The target is a bacterial ABM domain-containing protein: MSAKYSNVVRFMVKPGMNDAFEKAVHSGGGLHNGELHQVFIKTGDRSYCGWSFWESEEAMVAARPELIEYLDTCREYLEEISPELGVTDPVSGPVIHDISRD

The starting antibody Fv, numbered sequentially along each chain: VH: QVQLVQSGAEVKKPGASVKVSCKASGYTSTSNFLHWVRQAPGQGLEWMGRIHIKIDLTKYAPRLQDRVTMTRDTSTSTVYMELSSLRSEDTAVYYCARGLYGSFEYWGQGTTVTVSS VL: DVVMTQSPLSLPVTLGQPASISCKSSQSLPPLLGIDLLNWFQQRPGQSPRRLIYEASKRASGVPDRFSGSGSGTDFTLKISRVEAEDVGVYYCMQSRYDPYTFGQGTRLEIK

Folding the sequences together gives this model.
Amino acid sequence: MSAKYSNVVRFMVKPGMNDAFEKAVHSGGGLHNGELHQVFIKTGDRSYCGWSFWESEEAMVAARPELIEYLDTCREYLEEISPELGVTDPVSGPVIHDISRD
Amino acid sequence: QVQLVQSGAEVKKPGASVKVSCKASGYTSTSNFLHWVRQAPGQGLEWMGRIHIKIDLTKYAPRLQDRVTMTRDTSTSTVYMELSSLRSEDTAVYYCARGLYGSFEYWGQGTTVTVSS
Amino acid sequence: DVVMTQSPLSLPVTLGQPASISCKSSQSLPPLLGIDLLNWFQQRPGQSPRRLIYEASKRASGVPDRFSGSGSGTDFTLKISRVEAEDVGVYYCMQSRYDPYTFGQGTRLEIK
Repeated sequence: MSAKYSNVVRFMVKPGMNDAFEKAVHSGGGLHNGELHQVFIKTGDRSYCGWSFWESEEAMVAARPELIEYLDTCREYLEEISPELGVTDPVSGPVIHDISRD
Repeated sequence: QVQLVQSGAEVKKPGASVKVSCKASGYTSTSNFLHWVRQAPGQGLEWMGRIHIKIDLTKYAPRLQDRVTMTRDTSTSTVYMELSSLRSEDTAVYYCARGLYGSFEYWGQGTTVTVSS
Repeated sequence: DVVMTQSPLSLPVTLGQPASISCKSSQSLPPLLGIDLLNWFQQRPGQSPRRLIYEASKRASGVPDRFSGSGSGTDFTLKISRVEAEDVGVYYCMQSRYDPYTFGQGTRLEIK
């Protein structure tokens, strides 16, 4: 099944909070309804990126309430990125190229 | 129909502890947290904390952190809130509540706890 | 802790007239993932609280459209376009943007 929509969310953890944040990520459970694939990567000393692929934009938007509740498990570990974004910096868009090995 | 059913009223003396239960029945919920909120007579609402129903994760209001403990029994779908070292100002109705990100869609019927000497 | 301040604390209203309740936070409540984490609850006499508005402006299921919520940042408002007898009770705002979750003091709505 090919994803039609994707989002990337950036996180910056407070000093000393890496292990707590990663524990929360591992405890977050499986895929949301309509989510096809999810990856978290560590992109720097205290920076992380969550990357998700969705059946549709509508499926991603429908999952936002659950993503907020997920943040209840870890938001005390995060630095605020900006007043407008809060503790996350999301971007999203349609998938224009998707190639997988079997 | 979604229901959160709480244990019955309690009368306690100062210095004792009370343990209130909240059992979920009849619903499917996307929220993984159950919250406790209390209301002293004639007063407003105070959030006490939350417990994750699947993993060992709790968050308590700082004012109550030293006296409150929340636990769960997954076999009976029941959450417990225990408040120790009770004082007269702990006299209140105690509610359990559930809903994504604090948008408490479901509330228990409330449990009256009276602390009197 | 974020302090939520409601005004007025007592709100006598003539049936059929509009009502407005203000809720102000001691610090900004910026949205999280585009969602305002500000909630309104109604507590009728002798009952548990009931969800009225979530995400600052979304009506809960079963809530009449005469109720509306608005606002952002530090200033939030609940409006009732035409008060009915069943609207008697206490109204609470609550922020869930920051721990601990905090409620306003409540606004008692009465029919005069």

All structures and binding effects here are computed predictions, and experiments might show something different.

## Trial 1

Problem: What does heavy F33→A do in CDR-H1?

Solution: It is predicted to destabilize the complex, so the starting design remains the reference, the best design so far. The phenylalanine lies against target helix residues E69, D72 and T73. Alanine probably leaves that surface uncovered, though the variant cannot be placed reliably.

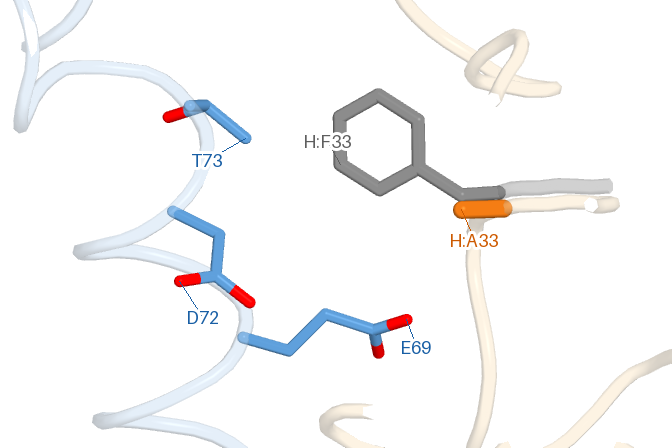
Heavy F33→A, with the old side chain gray, the new one orange, and target E69, D72 and T73 blue. Only one of the repeated predictions is pictured each time, with dashes for its possible hydrogen bonds; a bond that most other predictions lack is treated as absent in the text.

## Trial 2

Problem: How does light Y98→G in CDR-L3 fare?

Solution: It is predicted to diminish binding and is dropped. The tyrosine only grazes target E80, and the glycine variant's position is uncertain. So marginal a contact explains little, but glycine may make the loop too flexible.

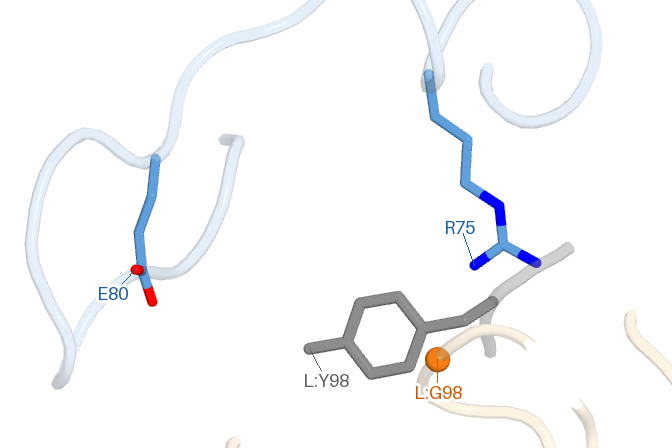
Light Y98→G beside target R75 and E80.

## Trial 3

Problem: What comes of heavy T30→N/light L33→Y, in CDR-H1 and CDR-L1?

Solution: The pair is predicted to destabilize the complex, and the reference stands. Heavy T30 rests on target E66, while light L33 nestles against the hydrophobic target residues L67, I68 and P90. A larger, more polar tyrosine might fit poorly there, but the new contacts are unclear and either change could be responsible.

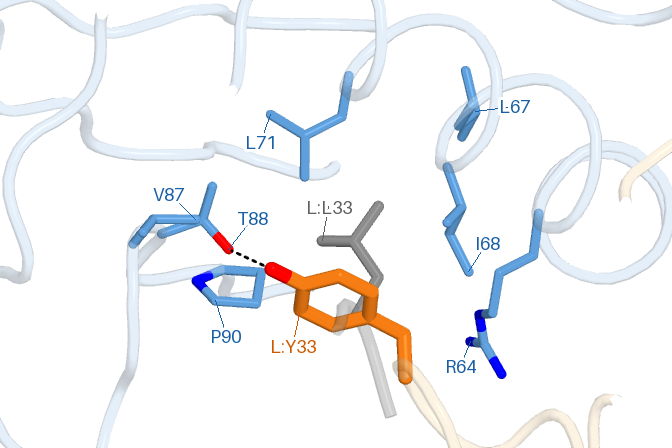
Light L33→Y among target residues including L67, I68 and P90.

## Trial 4

Problem: How does binding respond to heavy F33→S/R50→I, in CDR-H1 and CDR-H2?

Solution: These changes are predicted to diminish binding, and neither is kept. They remove the ring covering target E69, D72 and T73, along with a positive charge near the likewise positive target R75. No dependable structure results, but losing the ring plausibly outweighs any relief from repulsion.

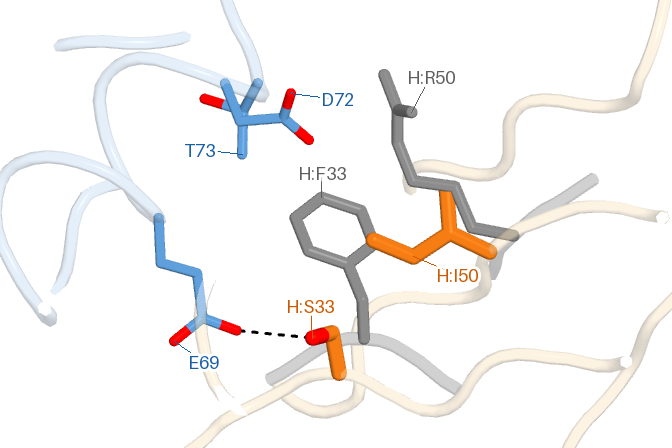
Heavy F33→S/R50→I with target E69, D72 and T73.

## Trial 5

Problem: What is the effect of heavy L57→N/light L37→I, in CDR-H2 and CDR-L1?

Solution: The pair is predicted to leave binding about the same, so the reference stays. Heavy N57 trades leucine's packing against target T73 for a hydrogen bond to its backbone, and light I37 touches target I68 as leucine does. Light L32 also reaches target I68, and the light L33 backbone hydrogen-bonds to target R64, without evident net benefit.

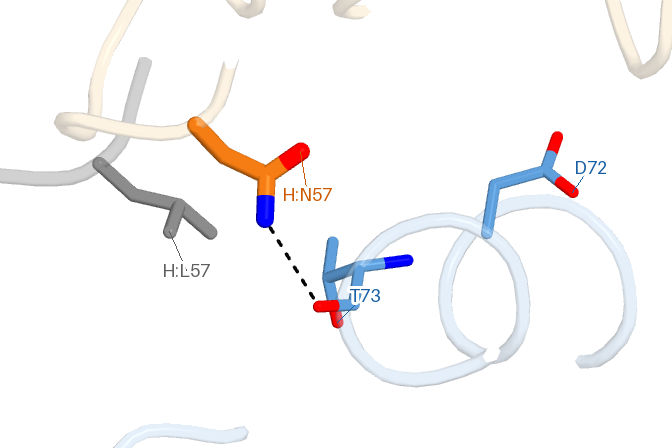
Heavy L57→N next to target D72 and T73.

## Trial 6

Problem: What happens with light R97→H in CDR-L3?

Solution: Histidine is predicted to destabilize the complex, so arginine stays. In the reference, this residue hydrogen-bonds to target R75 through its backbone. Histidine could in principle do likewise, and with the variant's placement uncertain, the contacts leave the loss unexplained.

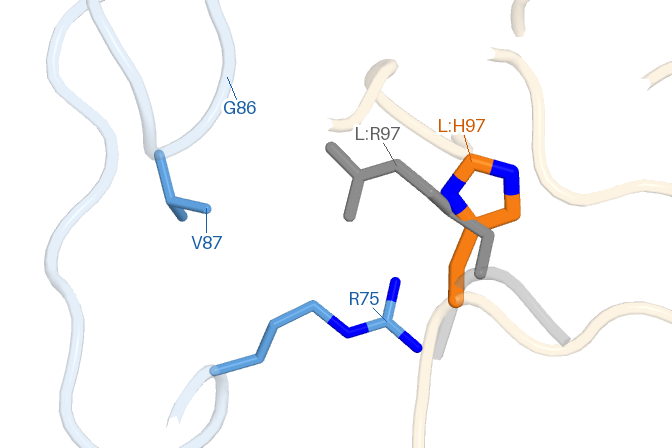
Light R97→H with target R75, G86 and V87.

## Trial 7

Problem: What does heavy L100→I do in CDR-H3?

Solution: The change is predicted to diminish binding and is set aside. Leucine lies against target P65 and E69, whereas the isoleucine variant has no trustworthy bound arrangement. Branching closer to the backbone may suit this loop position poorly.

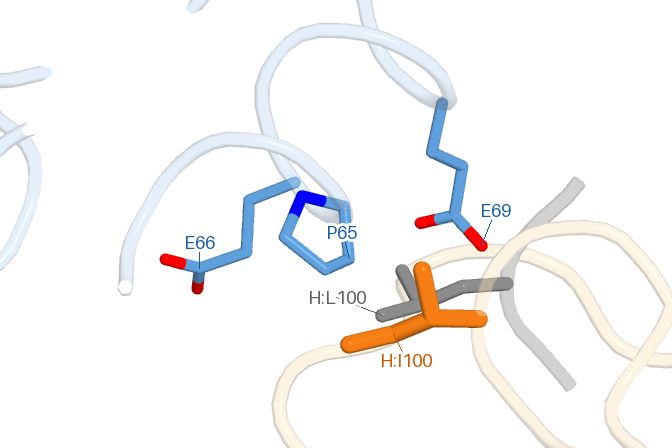
Heavy L100→I near target P65, E66 and E69.

## Trial 8

Problem: How does light Y101→F in CDR-L3 affect the complex?

Solution: It is predicted to destabilize the complex, and the reference holds. The tyrosine only brushes target D72 and R75, and phenylalanine's contacts cannot be assigned. The missing hydroxyl may matter beside these charged residues, though no specific bond shows it.

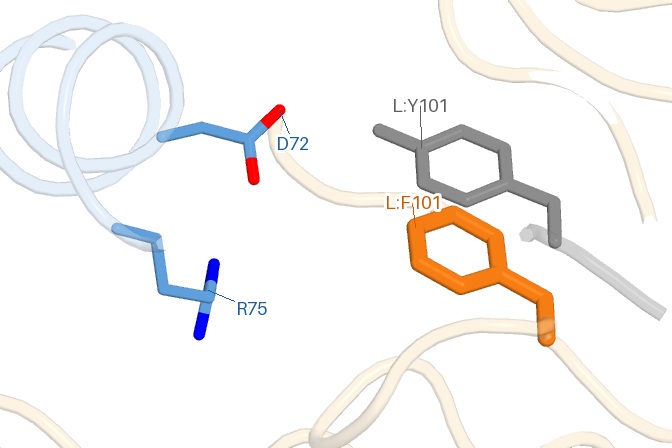
Light Y101→F beside target D72 and R75.

## Trial 9

Problem: What follows from heavy T30→D/G99→E, in CDR-H1 and CDR-H3?

Solution: Together they are predicted to diminish binding and are discarded. Heavy T30 touches target E66, and heavy G99 just reaches target E69. Both changes put negative charge near an acidic surface, so repulsion is plausible, although the new geometry is unresolved and neither is tested alone.

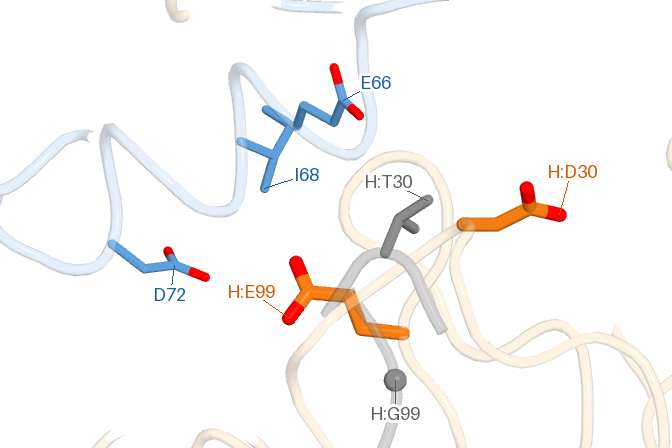
Heavy T30→D/G99→E with target E66, I68 and D72.

## Trial 10

Problem: How does light L32→E in CDR-L1 fare?

Solution: It is predicted to boost binding, and this design becomes the reference. Glutamate retains leucine's contact with target L71 and adds a salt bridge to target R75. Its nonpolar stem and charged tip appear to suit a spot where hydrophobic surface meets positive charge.

Nearby, light L33 gains packing against target V9 and a hydrogen bond from its own backbone to target R64. Light R97 also forms a hydrogen bond to the backbone of target L85.

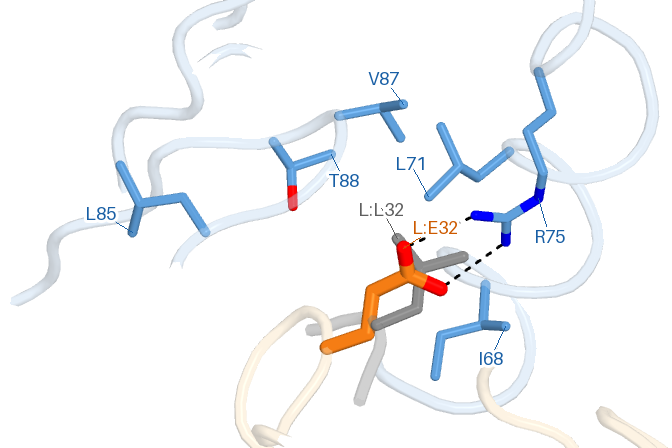
Light L32→E among target residues including I68, L71 and R75.

## Trial 11

Problem: What does adding light L37→P/Y98→K, in CDR-L1 and CDR-L3, do?

Solution: The pair is predicted to stabilize the complex, and both join light E32 in the reference. Light K98 forms a salt bridge with target loop residue E80, replacing a tyrosine that by now only skims target P83. Light P37 gives up leucine's contact with target I68, which light E32 now touches.

Heavy Y101 loses contact with target P65, as does light P30 with target E84. The salt bridge may outweigh these losses, but proline could also help by shaping its loop, so the credit cannot be divided.

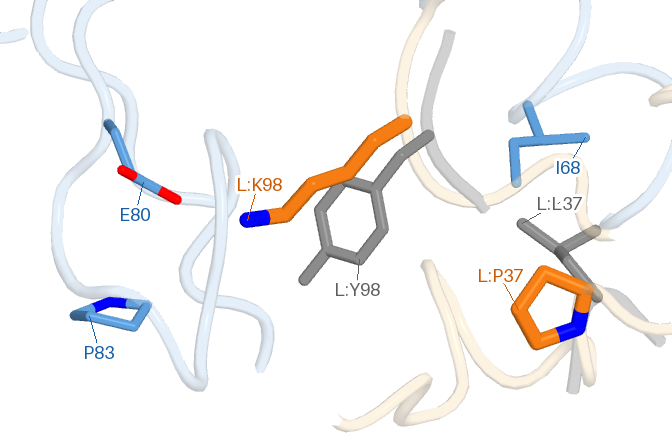
Light L37→P/Y98→K with target I68, E80 and P83.

## Trial 12

Problem: What comes of heavy Y101→V/light L33→Q, in CDR-H3 and CDR-L1?

Solution: This combination is predicted to diminish binding and is not adopted. Heavy V101 keeps tyrosine's contact with target I68 and adds target P65. Light Q33 retains the backbone hydrogen bond to target R64 and contact with I68, but loses target L67, T88 and P90. Light E32 also leaves target I68. Polar glutamine on a hydrophobic patch is a likely cost, though valine may contribute.

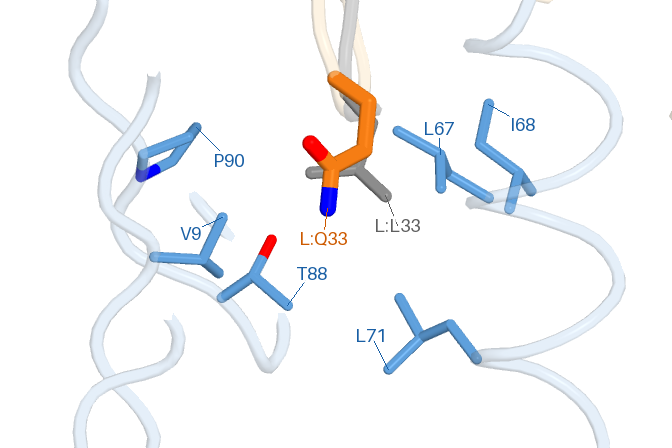
Light L33→Q among target residues including L67, I68, T88 and P90.

## Trial 13

Problem: How does binding respond to heavy Y101→Q in CDR-H3?

Solution: Glutamine is predicted to destabilize the complex, so tyrosine stays. The new residue still touches target I68, adds target P65 and hydrogen-bonds to target D72, while heavy I55 reaches target T73. However, light E32 loses target I68 and light L33 loses target T88. Those losses, or the cost of taking an amide out of water, may outweigh the gains.

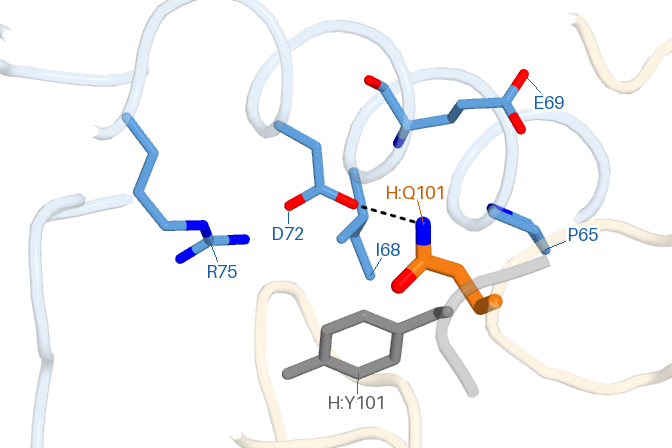
Heavy Y101→Q near target residues including P65, I68 and D72.

## Trial 14

Problem: What is the effect of light L33→F in CDR-L1?

Solution: It is predicted to diminish binding, leaving the reference in place. Phenylalanine preserves leucine's contacts and adds packing against target V9 and R64, but heavy F33 loses target T73. The bulkier ring may shift the antibody enough to disturb its fit elsewhere.

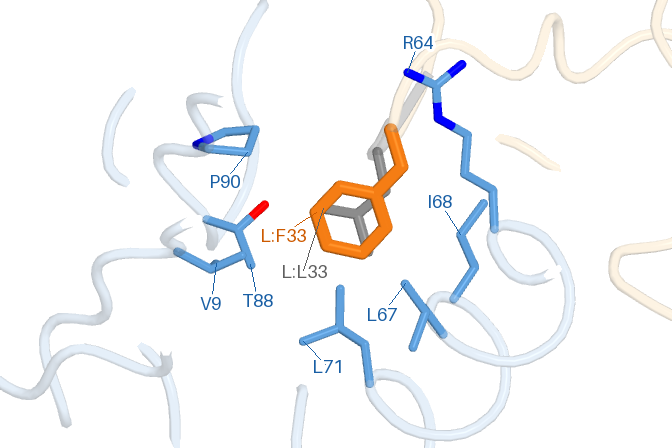
Light L33→F among target residues including V9, R64, L67 and P90.

## Trial 15

Problem: What happens with heavy F33→N in CDR-H1?

Solution: The change is predicted to destabilize the complex and is dropped. Where phenylalanine covers target E69, D72 and T73, asparagine only grazes E69. Heavy I55 picks up target T73, apparently too little to replace the ring's broad surface.

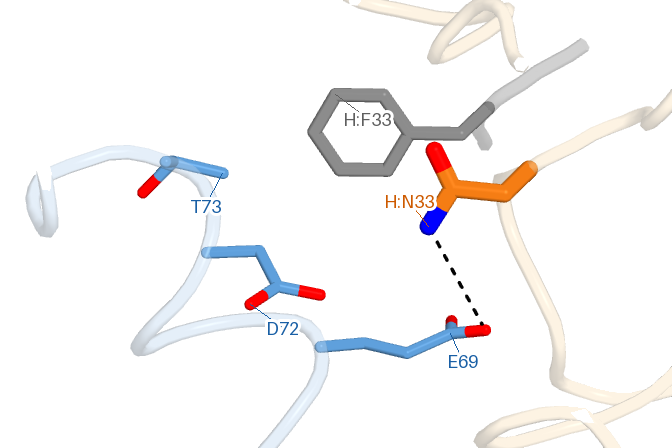
Heavy F33→N beside target E69, D72 and T73.

## Trial 16

Problem: And what happens with heavy F33→W?

Solution: Predicted binding is essentially unchanged, and the reference keeps phenylalanine. Tryptophan rests against target D72 and T73, though not E69. Since the alanine, serine and asparagine variants all fare worse, a large aromatic face seems to be what this position needs.

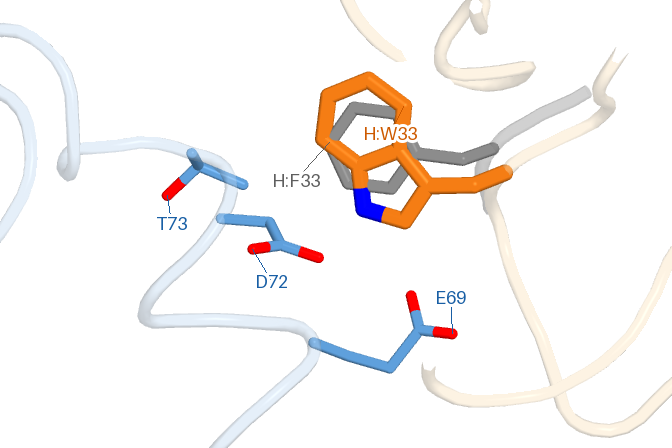
Heavy F33→W beside target E69, D72 and T73.

## Trial 17

Problem: How does heavy L100→Y in CDR-H3 fare?

Solution: It is predicted to boost binding greatly and enters the reference. Tyrosine keeps leucine's contact with target P65 but not with target E69, so the contacts alone do not explain so large a gain. Aromatic rings often stack well against proline, which may give tyrosine an advantage that leucine and isoleucine lack.

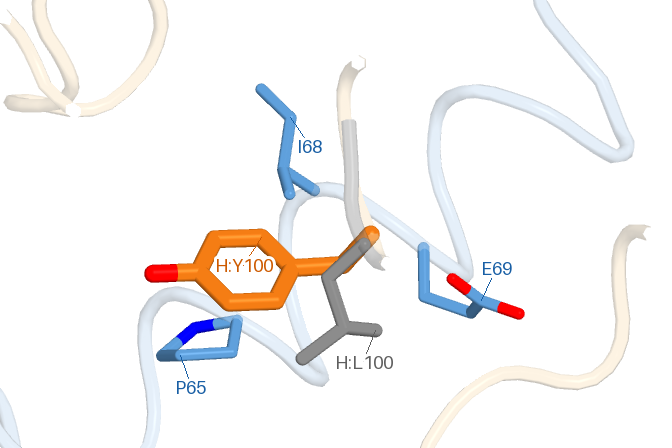
Heavy L100→Y with target P65, I68 and E69.

## What does this target want from a binder?

The best design carries heavy L100→Y and light L32→E/L37→P/Y98→K, which together are predicted to stabilize the complex far beyond the starting design.

Its sequence: VH: QVQLVQSGAEVKKPGASVKVSCKASGYTSTSNFLHWVRQAPGQGLEWMGRIHIKIDLTKYAPRLQDRVTMTRDTSTSTVYMELSSLRSEDTAVYYCARGYYGSFEYWGQGTTVTVSS VL: DVVMTQSPLSLPVTLGQPASISCKSSQSLPPELGIDPLNWFQQRPGQSPRRLIYEASKRASGVPDRFSGSGSGTDFTLKISRVEAEDVGVYYCMQSRKDPYTFGQGTRLEIK

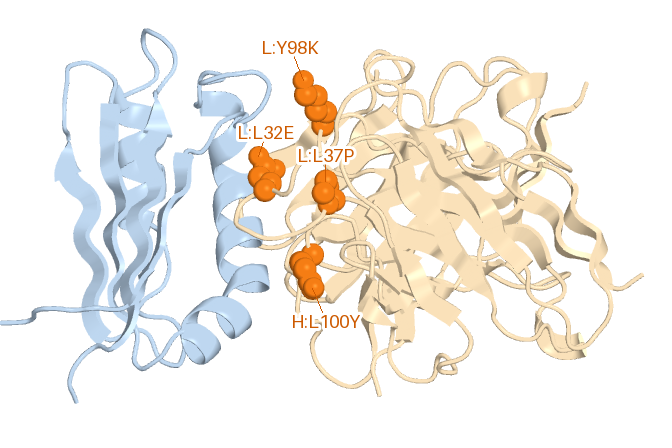
The whole final complex, with the target pale blue, the binder pale orange and side chains that differ from the start as orange spheres.

The predictions favor aromatic residues along the target's helical surface: tyrosine at heavy 100 against target P65, tyrosine at heavy 101 against target I68, and phenylalanine or tryptophan at heavy 33 over target D72 and T73. Around them, heavy S31 and the heavy N32 backbone hydrogen-bond to target E69, and heavy I55 and L57 flank target T73.

On the light chain, they favor leucine at 33 in the hydrophobic patch around target V9, L67, I68 and P90, and glutamate at 32 to pair with target R75. Light R97, which hydrogen-bonds to the target L85 backbone, and light Y101 are preferred over the replacements tried. Light P37 and K98 are favored as a pair, although the salt bridge to target E80 is not among the final model's contacts.

The predictions disfavor small residues at heavy 33, isoleucine at heavy 100, glutamine at heavy 101, phenylalanine at light 33 and glycine at light 98. Paired changes also suggest avoiding polar replacements at light 33 and added acids facing target E66 and E69.